Biochemist: The target is a Bacteroidota/Chlorobiota glutamyl-tRNA amidotransferase, possibly just one domain: MLIETIRKDMQKAKMAKETVKANLLSTLYAEIFTQSKSGKEMTEDDEFKIIRKFIKNADDTIALGVSEEAVTKLNEEKKILEAYLPAQLSKEKIEEIITSLVAEGKTMKEIMPYFKENHNGLYDGRMVSEIVKAKTA

The starting binder is a nanobody, numbered sequentially: QVQLVESGGGLVQPGGSLRLSCAASGSFGKSLYAGWYRQAPGEQRESVASMNSLGNIDYADSVKGRFTISRDNAKNTVALQMNSLKPEDTAVYYCHAVYLDGDDLYEYWGQGTQVTVSS

A model of the two together, with the target as the first chain:
């Protein structure tokens, strides 16, 4: 579970006196801990959703128009958070998957749900749509 | 040990307002998480509003635009302003806080305050 990795990374950041990272990971650890007490078993996907929410909150704060110093700190925090998420599928890998699905006779209506069901959160939906259009034209 | 004590609950007409307050024996400024949960009869406890040490505030969809969480560091309280109350808001409301002590998390709950929205 990601919560234990985050706890260990929090400890390392505290020992290294990396204040931004230590504060960020302490807060993330507390959020995952709090949600794990809900009575339903927490999955790794649930942990990823929390991390994505933290990233979204940072983006929303930047969009409100904050100081340059605050933007720098928020981007540092986002970079730390993004390291816990699964790697995004490359364009090349997306093309490979779509090519295979088209060879099976799949259409846009079948390919878009395939990505949602099998690679949720790992791809740019606009990129997938554009590649499908290119390969089925 | 941190003690949390809620106040401000009561009976109110639909469309009315209440302000809940939570006092803590320890500083809310040192908490990683502070918030409000509620539990209606026969239901599971649910998050209503929260704030964390990064400054993020979060609300349940059912209360967005009607409820506001705030913190008063001088009084060491966390408050929940509840406007446009509906019968569906009837529940026991609990104050919740999470602290880090060393490398371990500790969570604390108040005893709860009853909110009843009825004509």
């Amino acid at each position: 579970m990601l919560i234990e990795t985050i706890r260990k990374d929090m400890q390392k950041a505290k020992m290294a006196k990396e204040t931004v990272k230590a504060n960020l990971l302490s807060t993330l650890y507390a959020e995952i801990f709090t949600q794990s007490k809900s009575g339903k078993e927490m999955t790794e996907d649930d942990e990823f959703k929390i991390i994505r929410k933290f990233i979204k909150n940072a983006d929303d704060t930047i969009a409100l128009g904050v100081s340059e110093e605050a933007v720098t700190k928020l981007n540092e925090e986002k970079k730390i958070l993004e390291a816990y998420l699964p790697a995004q599928l490359s364009k090349e890998k997306i093309e490979e998957i779509i090519t295979s699905l088209v060879a099976e006779g799949k259409t846009m209506k079948e390919i878009m749900p395939y990505f949602k069901e099998n690679h949720n959160g790992l791809y740019d939906g606009r990129m997938v749509s554009e590649i499908v259009k290119a390969k089925t034209a | 040990q941190v003690q949390l004590v809620e106040s401000g609950g009561g009976l109110v007409q639909p469309g009315g307002s209440l302000r809940l307050s939570c006092a803590a024996s320890g500083s809310f400024g040192k908490s990683l998480y502070a918030g409000w949960y509620r539990q209606a009869p026969g239901e599971q406890r649910e998050s209503v509003a929260s704030m964390n040490s990064l400054g993020n505030i979060d609300y349940a969809d059912s209360v967005k635009g009607r409820f506001t969480i705030s913190r008063d560091n001088a009084k060491n309280t966390v408050a929940l302003q509840m406007n446009s109350l509906k019968p569906e808001d009837t529940a026991v409301y609990y104050c919740h806080a999470v602290y880090l002590d060393g490398d371990d998390l500790y969570e604390y709950w108040g005893q709860g305050t009853q909110v009843t929205v009825s004509s």

Where do they meet?

Structural biologist: On target helices, where CDR1 sits by S26, A30 and T34, CDR2 by T27, K53, F54 and N57, and CDR3 between R7 and F33. All structures and binding changes here come from computer prediction, not measurement. Each variant is built on, and compared with, the best design so far, the template.

Biochemist: What about L32M/N52L/L100I/D103N? Binder L32 touches the target's S26 and A30, N52 its T27, L100 its M10, and D103 its R7, Q11 and K14.

Structural biologist: The predicted effect is strongly negative. No reliable binding arrangement emerges, so no single replacement can be blamed.

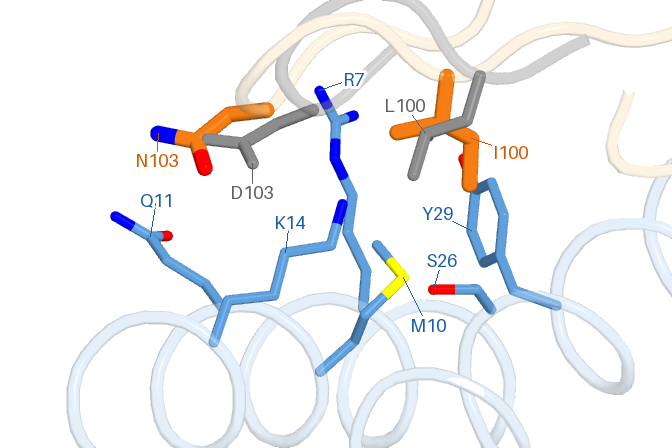
D103N and L100I near target R7, M10, Q11 and K14, with old side chains gray, new ones orange and target residues blue. Here and below, any dashes link polar atoms that lie close in one sampled model; the text goes by what most predictions agree on, which may be fewer bonds.

Biochemist: N52T/L54R/N56G/D58N alters CDR2, where the old residues meet target T27, F54 and N57, and D58 pairs with K53.

Structural biologist: It is expected to reduce affinity greatly, and the binder's placement becomes uncertain. Losing an acid and adding arginine near the target's lysine may be unfavorable.

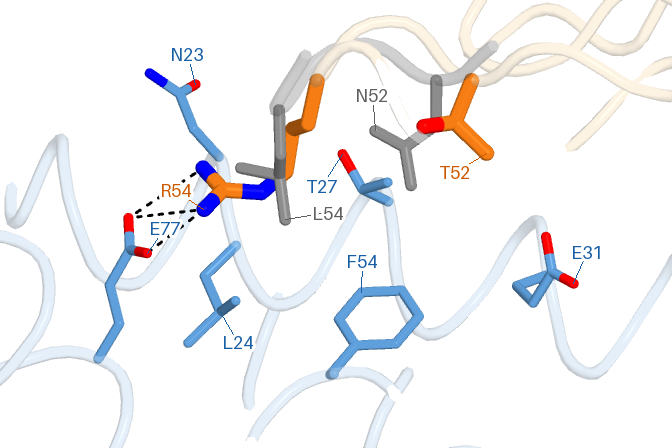
L54R and N52T near target L24, T27 and F54.

Biochemist: And A34V, at a CDR1 alanine with no steady target contact?

Structural biologist: The predicted effect is positive, and V34 enters the template. Valine makes no steady contact either, so any benefit is presumably indirect, perhaps through support of the loop.

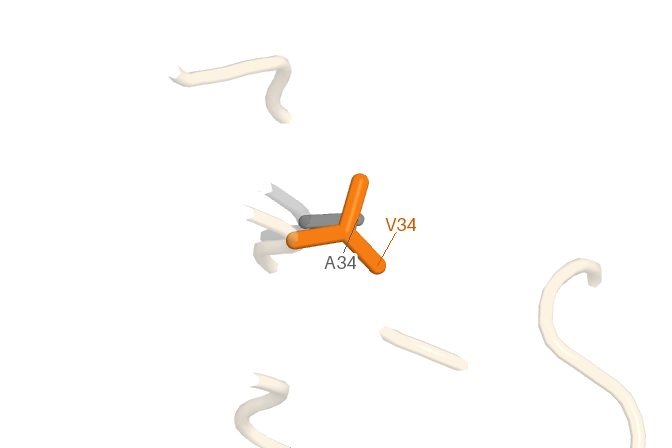
A34V, with no target residue close enough to draw.

Biochemist: Next door is Y33->R. The tyrosine rests against target E31 and T34.

Structural biologist: This is expected to enhance affinity, so R33 is kept. Arginine preserves that packing and adds a salt bridge to E31, the likely source of the gain.

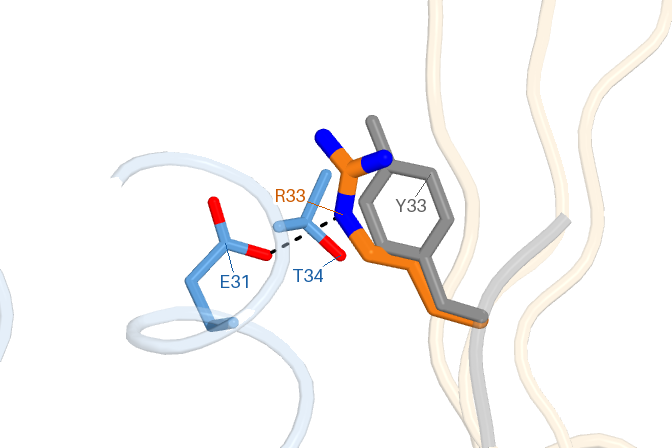
Y33->R beside target E31 and T34.

Biochemist: How does L100->H fare, given the leucine's contact with target M10?

Structural biologist: Its predicted effect is strongly negative. Histidine leaves M10 and only grazes target K14, while binder D103 loses its Q11 hydrogen bond and K14 salt bridge. A polar ring probably suits the methionine poorly and unsettles the loop.

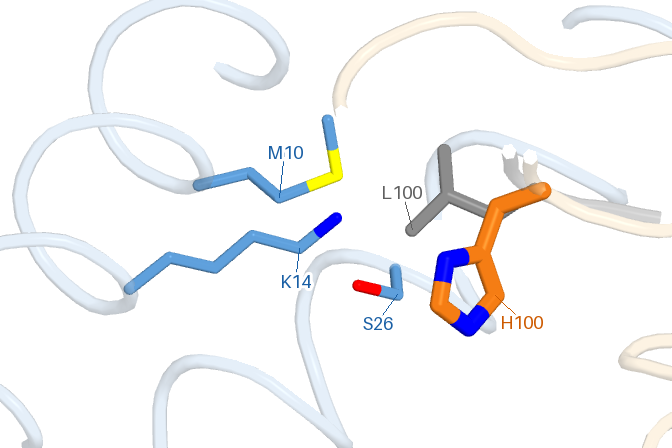
L100->H near target M10, K14 and S26.

Biochemist: L32->E puts an acid where leucine touches target S26 and A30.

Structural biologist: The predicted effect is neutral, so the template stands. Glutamate keeps that packing and hydrogen-bonds to S26 and the T27 backbone. Those bonds may only repay the cost of taking a charge out of water.

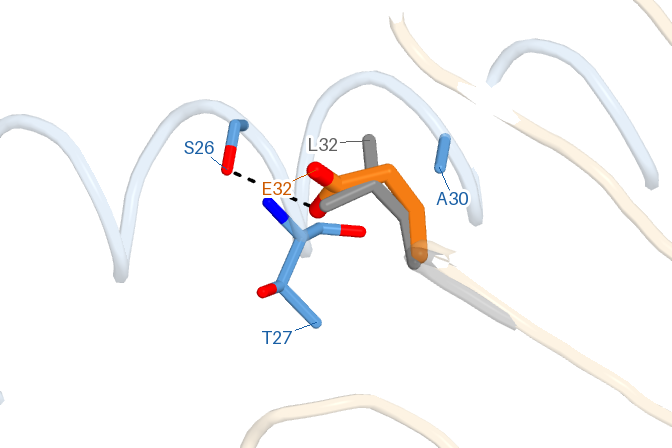
L32->E beside target S26, T27 and A30.

Biochemist: Then F28D/S31L/L54I/N56G? Binder F28 and S31 lack steady contacts, L54 touches target L24, T27 and F54, and N56 touches N57.

Structural biologist: Affinity is expected to stay about level, and none is kept. Isoleucine holds the same partners, while glycine hardly reaches N57. New links from binder K30 to target N23 and binder E107 to target K37 may offset that.

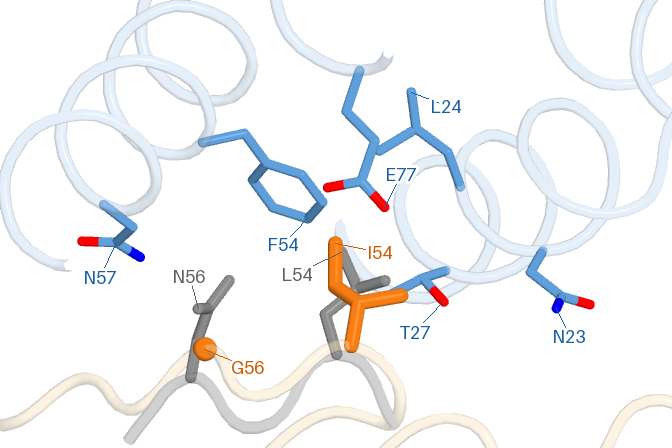
L54I and N56G near target L24, T27, F54 and N57.

Biochemist: What of D103->S? The aspartate bonds to target Q11, pairs with K14 and reaches R7 through a backbone hydrogen bond.

Structural biologist: Again the predicted effect is neutral, with no change of template. Serine retains only Q11, suggesting that a small polar residue suffices and the salt bridge is dispensable.

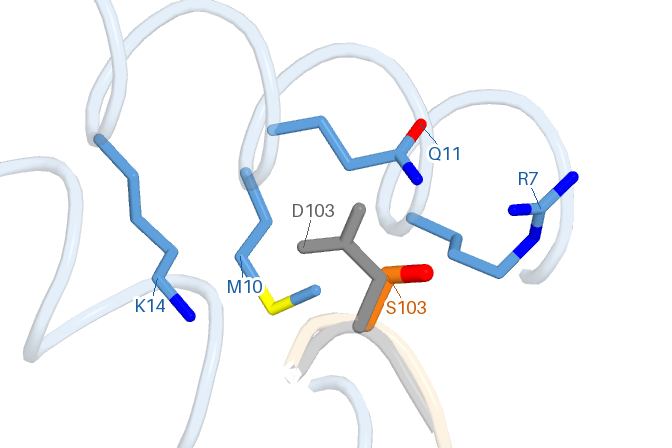
D103->S near target R7, Q11 and K14.

Biochemist: And L32->F, replacing the leucine against target S26 and A30?

Structural biologist: A large reduction in affinity is expected. Phenylalanine touches S26 but loses A30. Since flexible glutamate is tolerated, the rigid ring probably fits poorly against this helix.

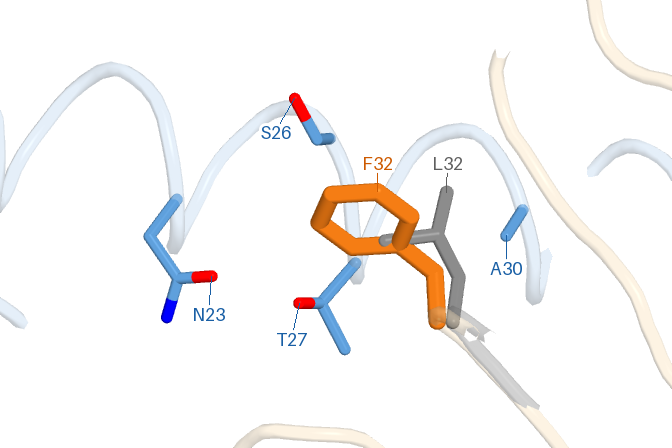
L32->F near target S26, T27 and A30.

Biochemist: D104->Y replaces the acid paired with target R7.

Structural biologist: The predicted effect is negligible, and D104 stays. Tyrosine finds no steady partner, so that salt bridge seems to contribute little.

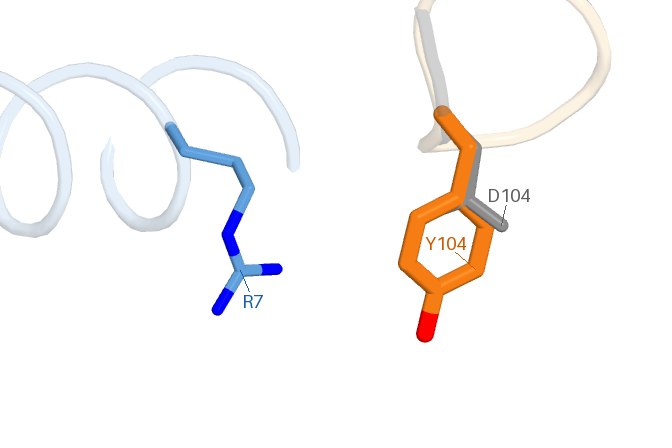
D104->Y near target R7.

Biochemist: What happens with E107->W, where the glutamate lies against target F33?

Structural biologist: It is expected to reduce affinity sharply. Tryptophan touches target F33 and K37, but binder R33 loses its packing against target E31, and binder D58 comes close to that like charge. The bulk may shift the whole binder.

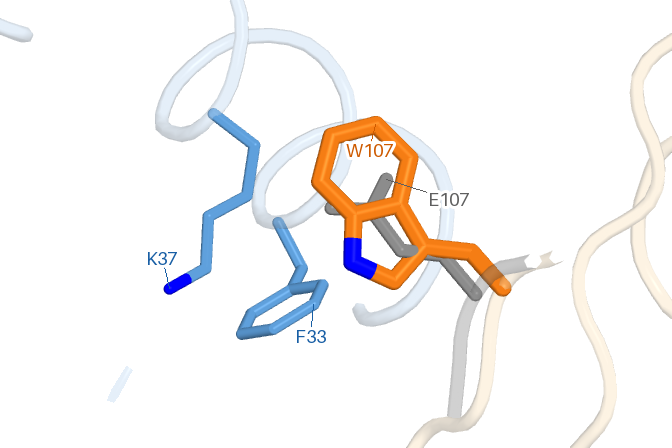
E107->W beside target F33 and K37.

Biochemist: And H96->Y? The histidine contacts target T34.

Structural biologist: The predicted effect is negative. Tyrosine only brushes T34, binder E107 leaves target F33, and binder D58 again nears target E31. A larger ring may disturb the fit here too.

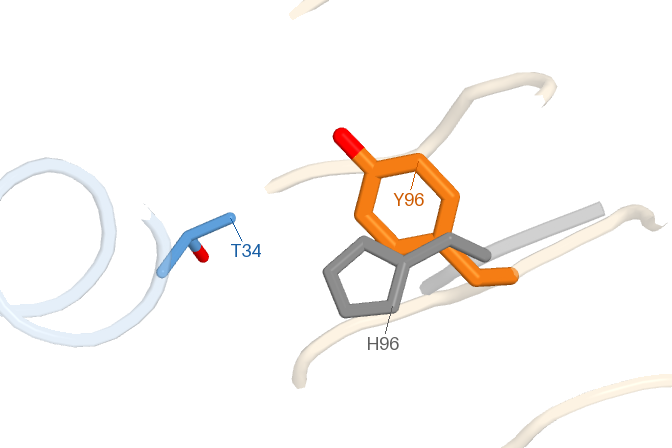
H96->Y near target T34.

Biochemist: Consider R33I/G102L/D103R/L105E. Binder R33 pairs with target E31, G102 bonds through backbone to K14, D103 engages R7, Q11 and K14, and L105 touches Y29, A30 and F33.

Structural biologist: Together they are expected to reduce affinity. The salt bridges to target E31, K14 and R7 vanish, and E105 hydrogen-bonds to target Y29 but loses A30. Arginine at 103 may also be unwelcome beside the target's basic residues, though the causes cannot be separated.

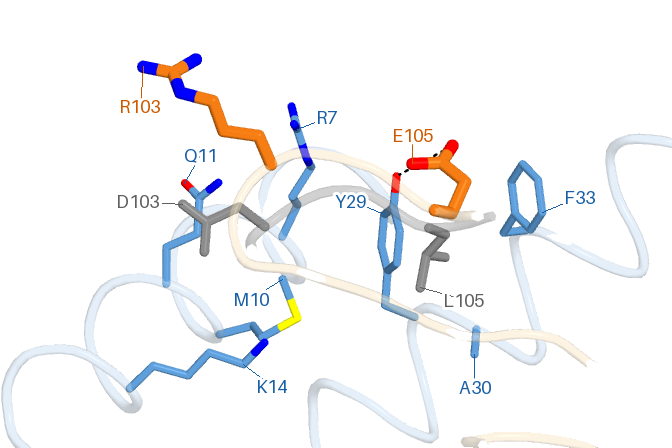
L105E and D103R near target R7, K14, Y29, A30 and F33.

Biochemist: How about L32F/R33S/V98N/D103L? Binder L32 touches target S26 and A30, R33 pairs with E31, V98 grazes A30 and T34, and D103 engages R7, Q11 and K14.

Structural biologist: The predicted effect is strongly negative, with no dependable placement. L32->F is damaging alone and might be enough to explain it.

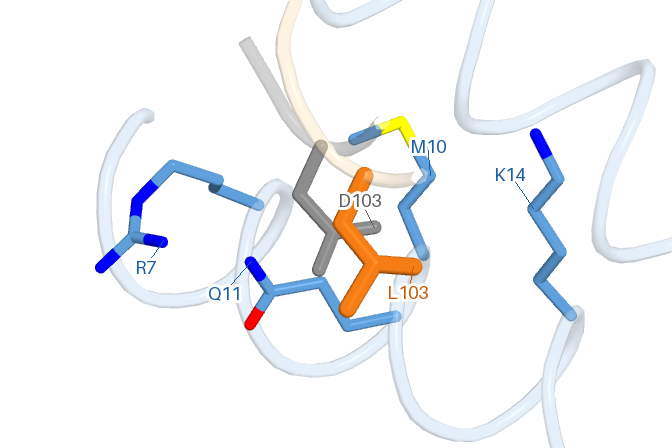
D103L near target R7, Q11 and K14.

Biochemist: Then L54M/N56D/D58Q/D104N? Binder L54 touches target L24, T27 and F54, N56 touches N57, and the two aspartates pair with K53 and R7.

Structural biologist: Affinity is expected to fall greatly. Positions 54 and 56 keep their partners, while Q58 hydrogen-bonds to target E31 and N104 to R7. Losing the K53 pairing may matter, but the contacts do not clearly explain so large a drop.

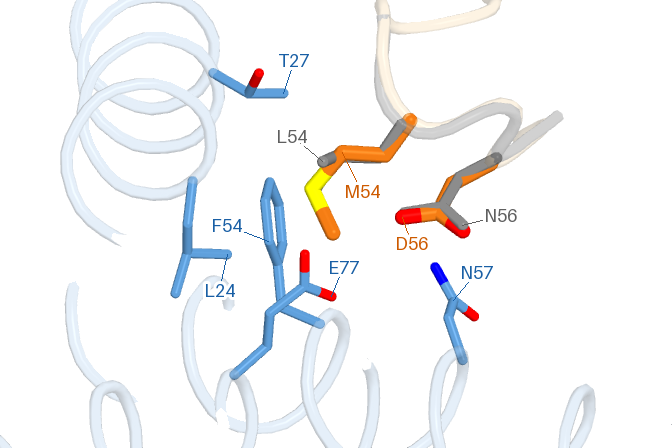
L54M and N56D near target L24, T27, F54 and N57.

Biochemist: V98->Y changes a valine that lightly brushes target A30 and T34.

Structural biologist: Its predicted effect is strongly negative, leaving no trustworthy complex. There is probably too little room for a ring.

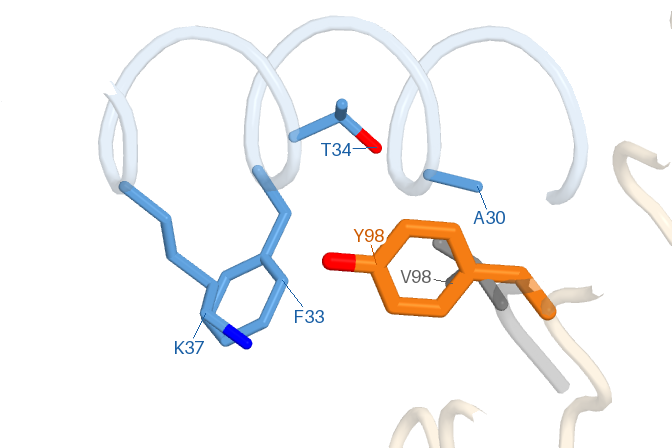
V98->Y near target A30, F33 and T34.

Biochemist: What about F28D/K30R/S31L/L32E? Of these CDR1 residues, only L32 has steady contacts, with target S26 and A30.

Structural biologist: This variant is expected to enhance affinity and becomes the template. Binder R30 lies against target N23 and hydrogen-bonds to it, E32 bonds to S26 and T27, and V98 now meets target F33. D28 and L31 make no steady contact. The other replacements appear in neutral variants, which hints at K30R, but the combination may be what matters.

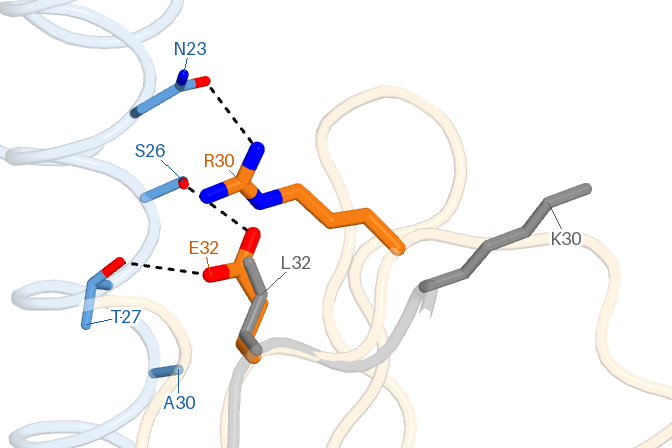
L32E and K30R beside target N23, S26, T27 and A30.

Biochemist: And R30S/E32S/H96L/V98L? Binder R30 bonds to target N23 and E32 to S26 and T27, while H96 grazes T34 and V98 touches F33.

Structural biologist: The predicted effect is strongly negative, and the arrangement becomes unreliable. The serines may be too short to keep those bonds, and leucine may crowd position 98.

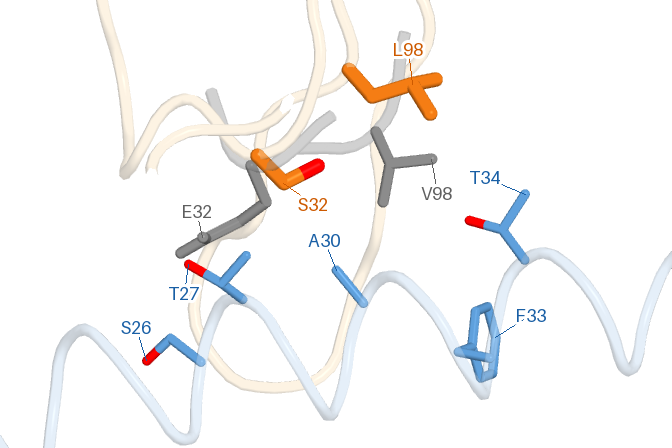
E32S and V98L near target S26, T27, A30 and F33.

Biochemist: Which design is best overall?

Structural biologist: The one carrying F28D/K30R/S31L/L32E/Y33R/A34V, all in CDR1. Its interface is confidently modelled, and it is expected to enhance affinity greatly over the start: QVQLVESGGGLVQPGGSLRLSCAASGSDGRLERVGWYRQAPGEQRESVASMNSLGNIDYADSVKGRFTISRDNAKNTVALQMNSLKPEDTAVYYCHAVYLDGDDLYEYWGQGTQVTVSS

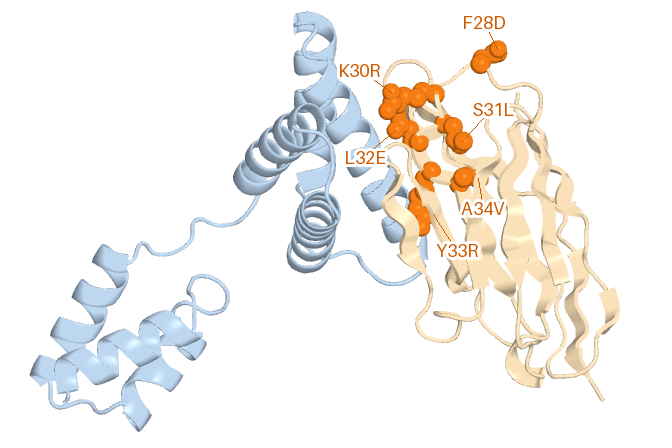
The final complex, target pale blue and binder pale orange, with side chains that differ from the start as orange spheres.

Biochemist: So what does this target want from a binder?

Structural biologist: The predictions favor arginine at binder position 33, paired with target E31, and valine at 34. As part of a combination, they favor long polar side chains at 30 and 32 that reach target N23, S26 and T27. Aliphatic residues supply the packing: binder L54 against target T27 and F54, V98 against F33, L100 against M10, and L105 against Y29, A30 and F33. The acids at binder positions 103 and 104 each seem replaceable. The predictions argue against large aromatic replacements at 32, 96, 98 and 107, histidine at 100, and changing CDR2 in ways that include removing D58.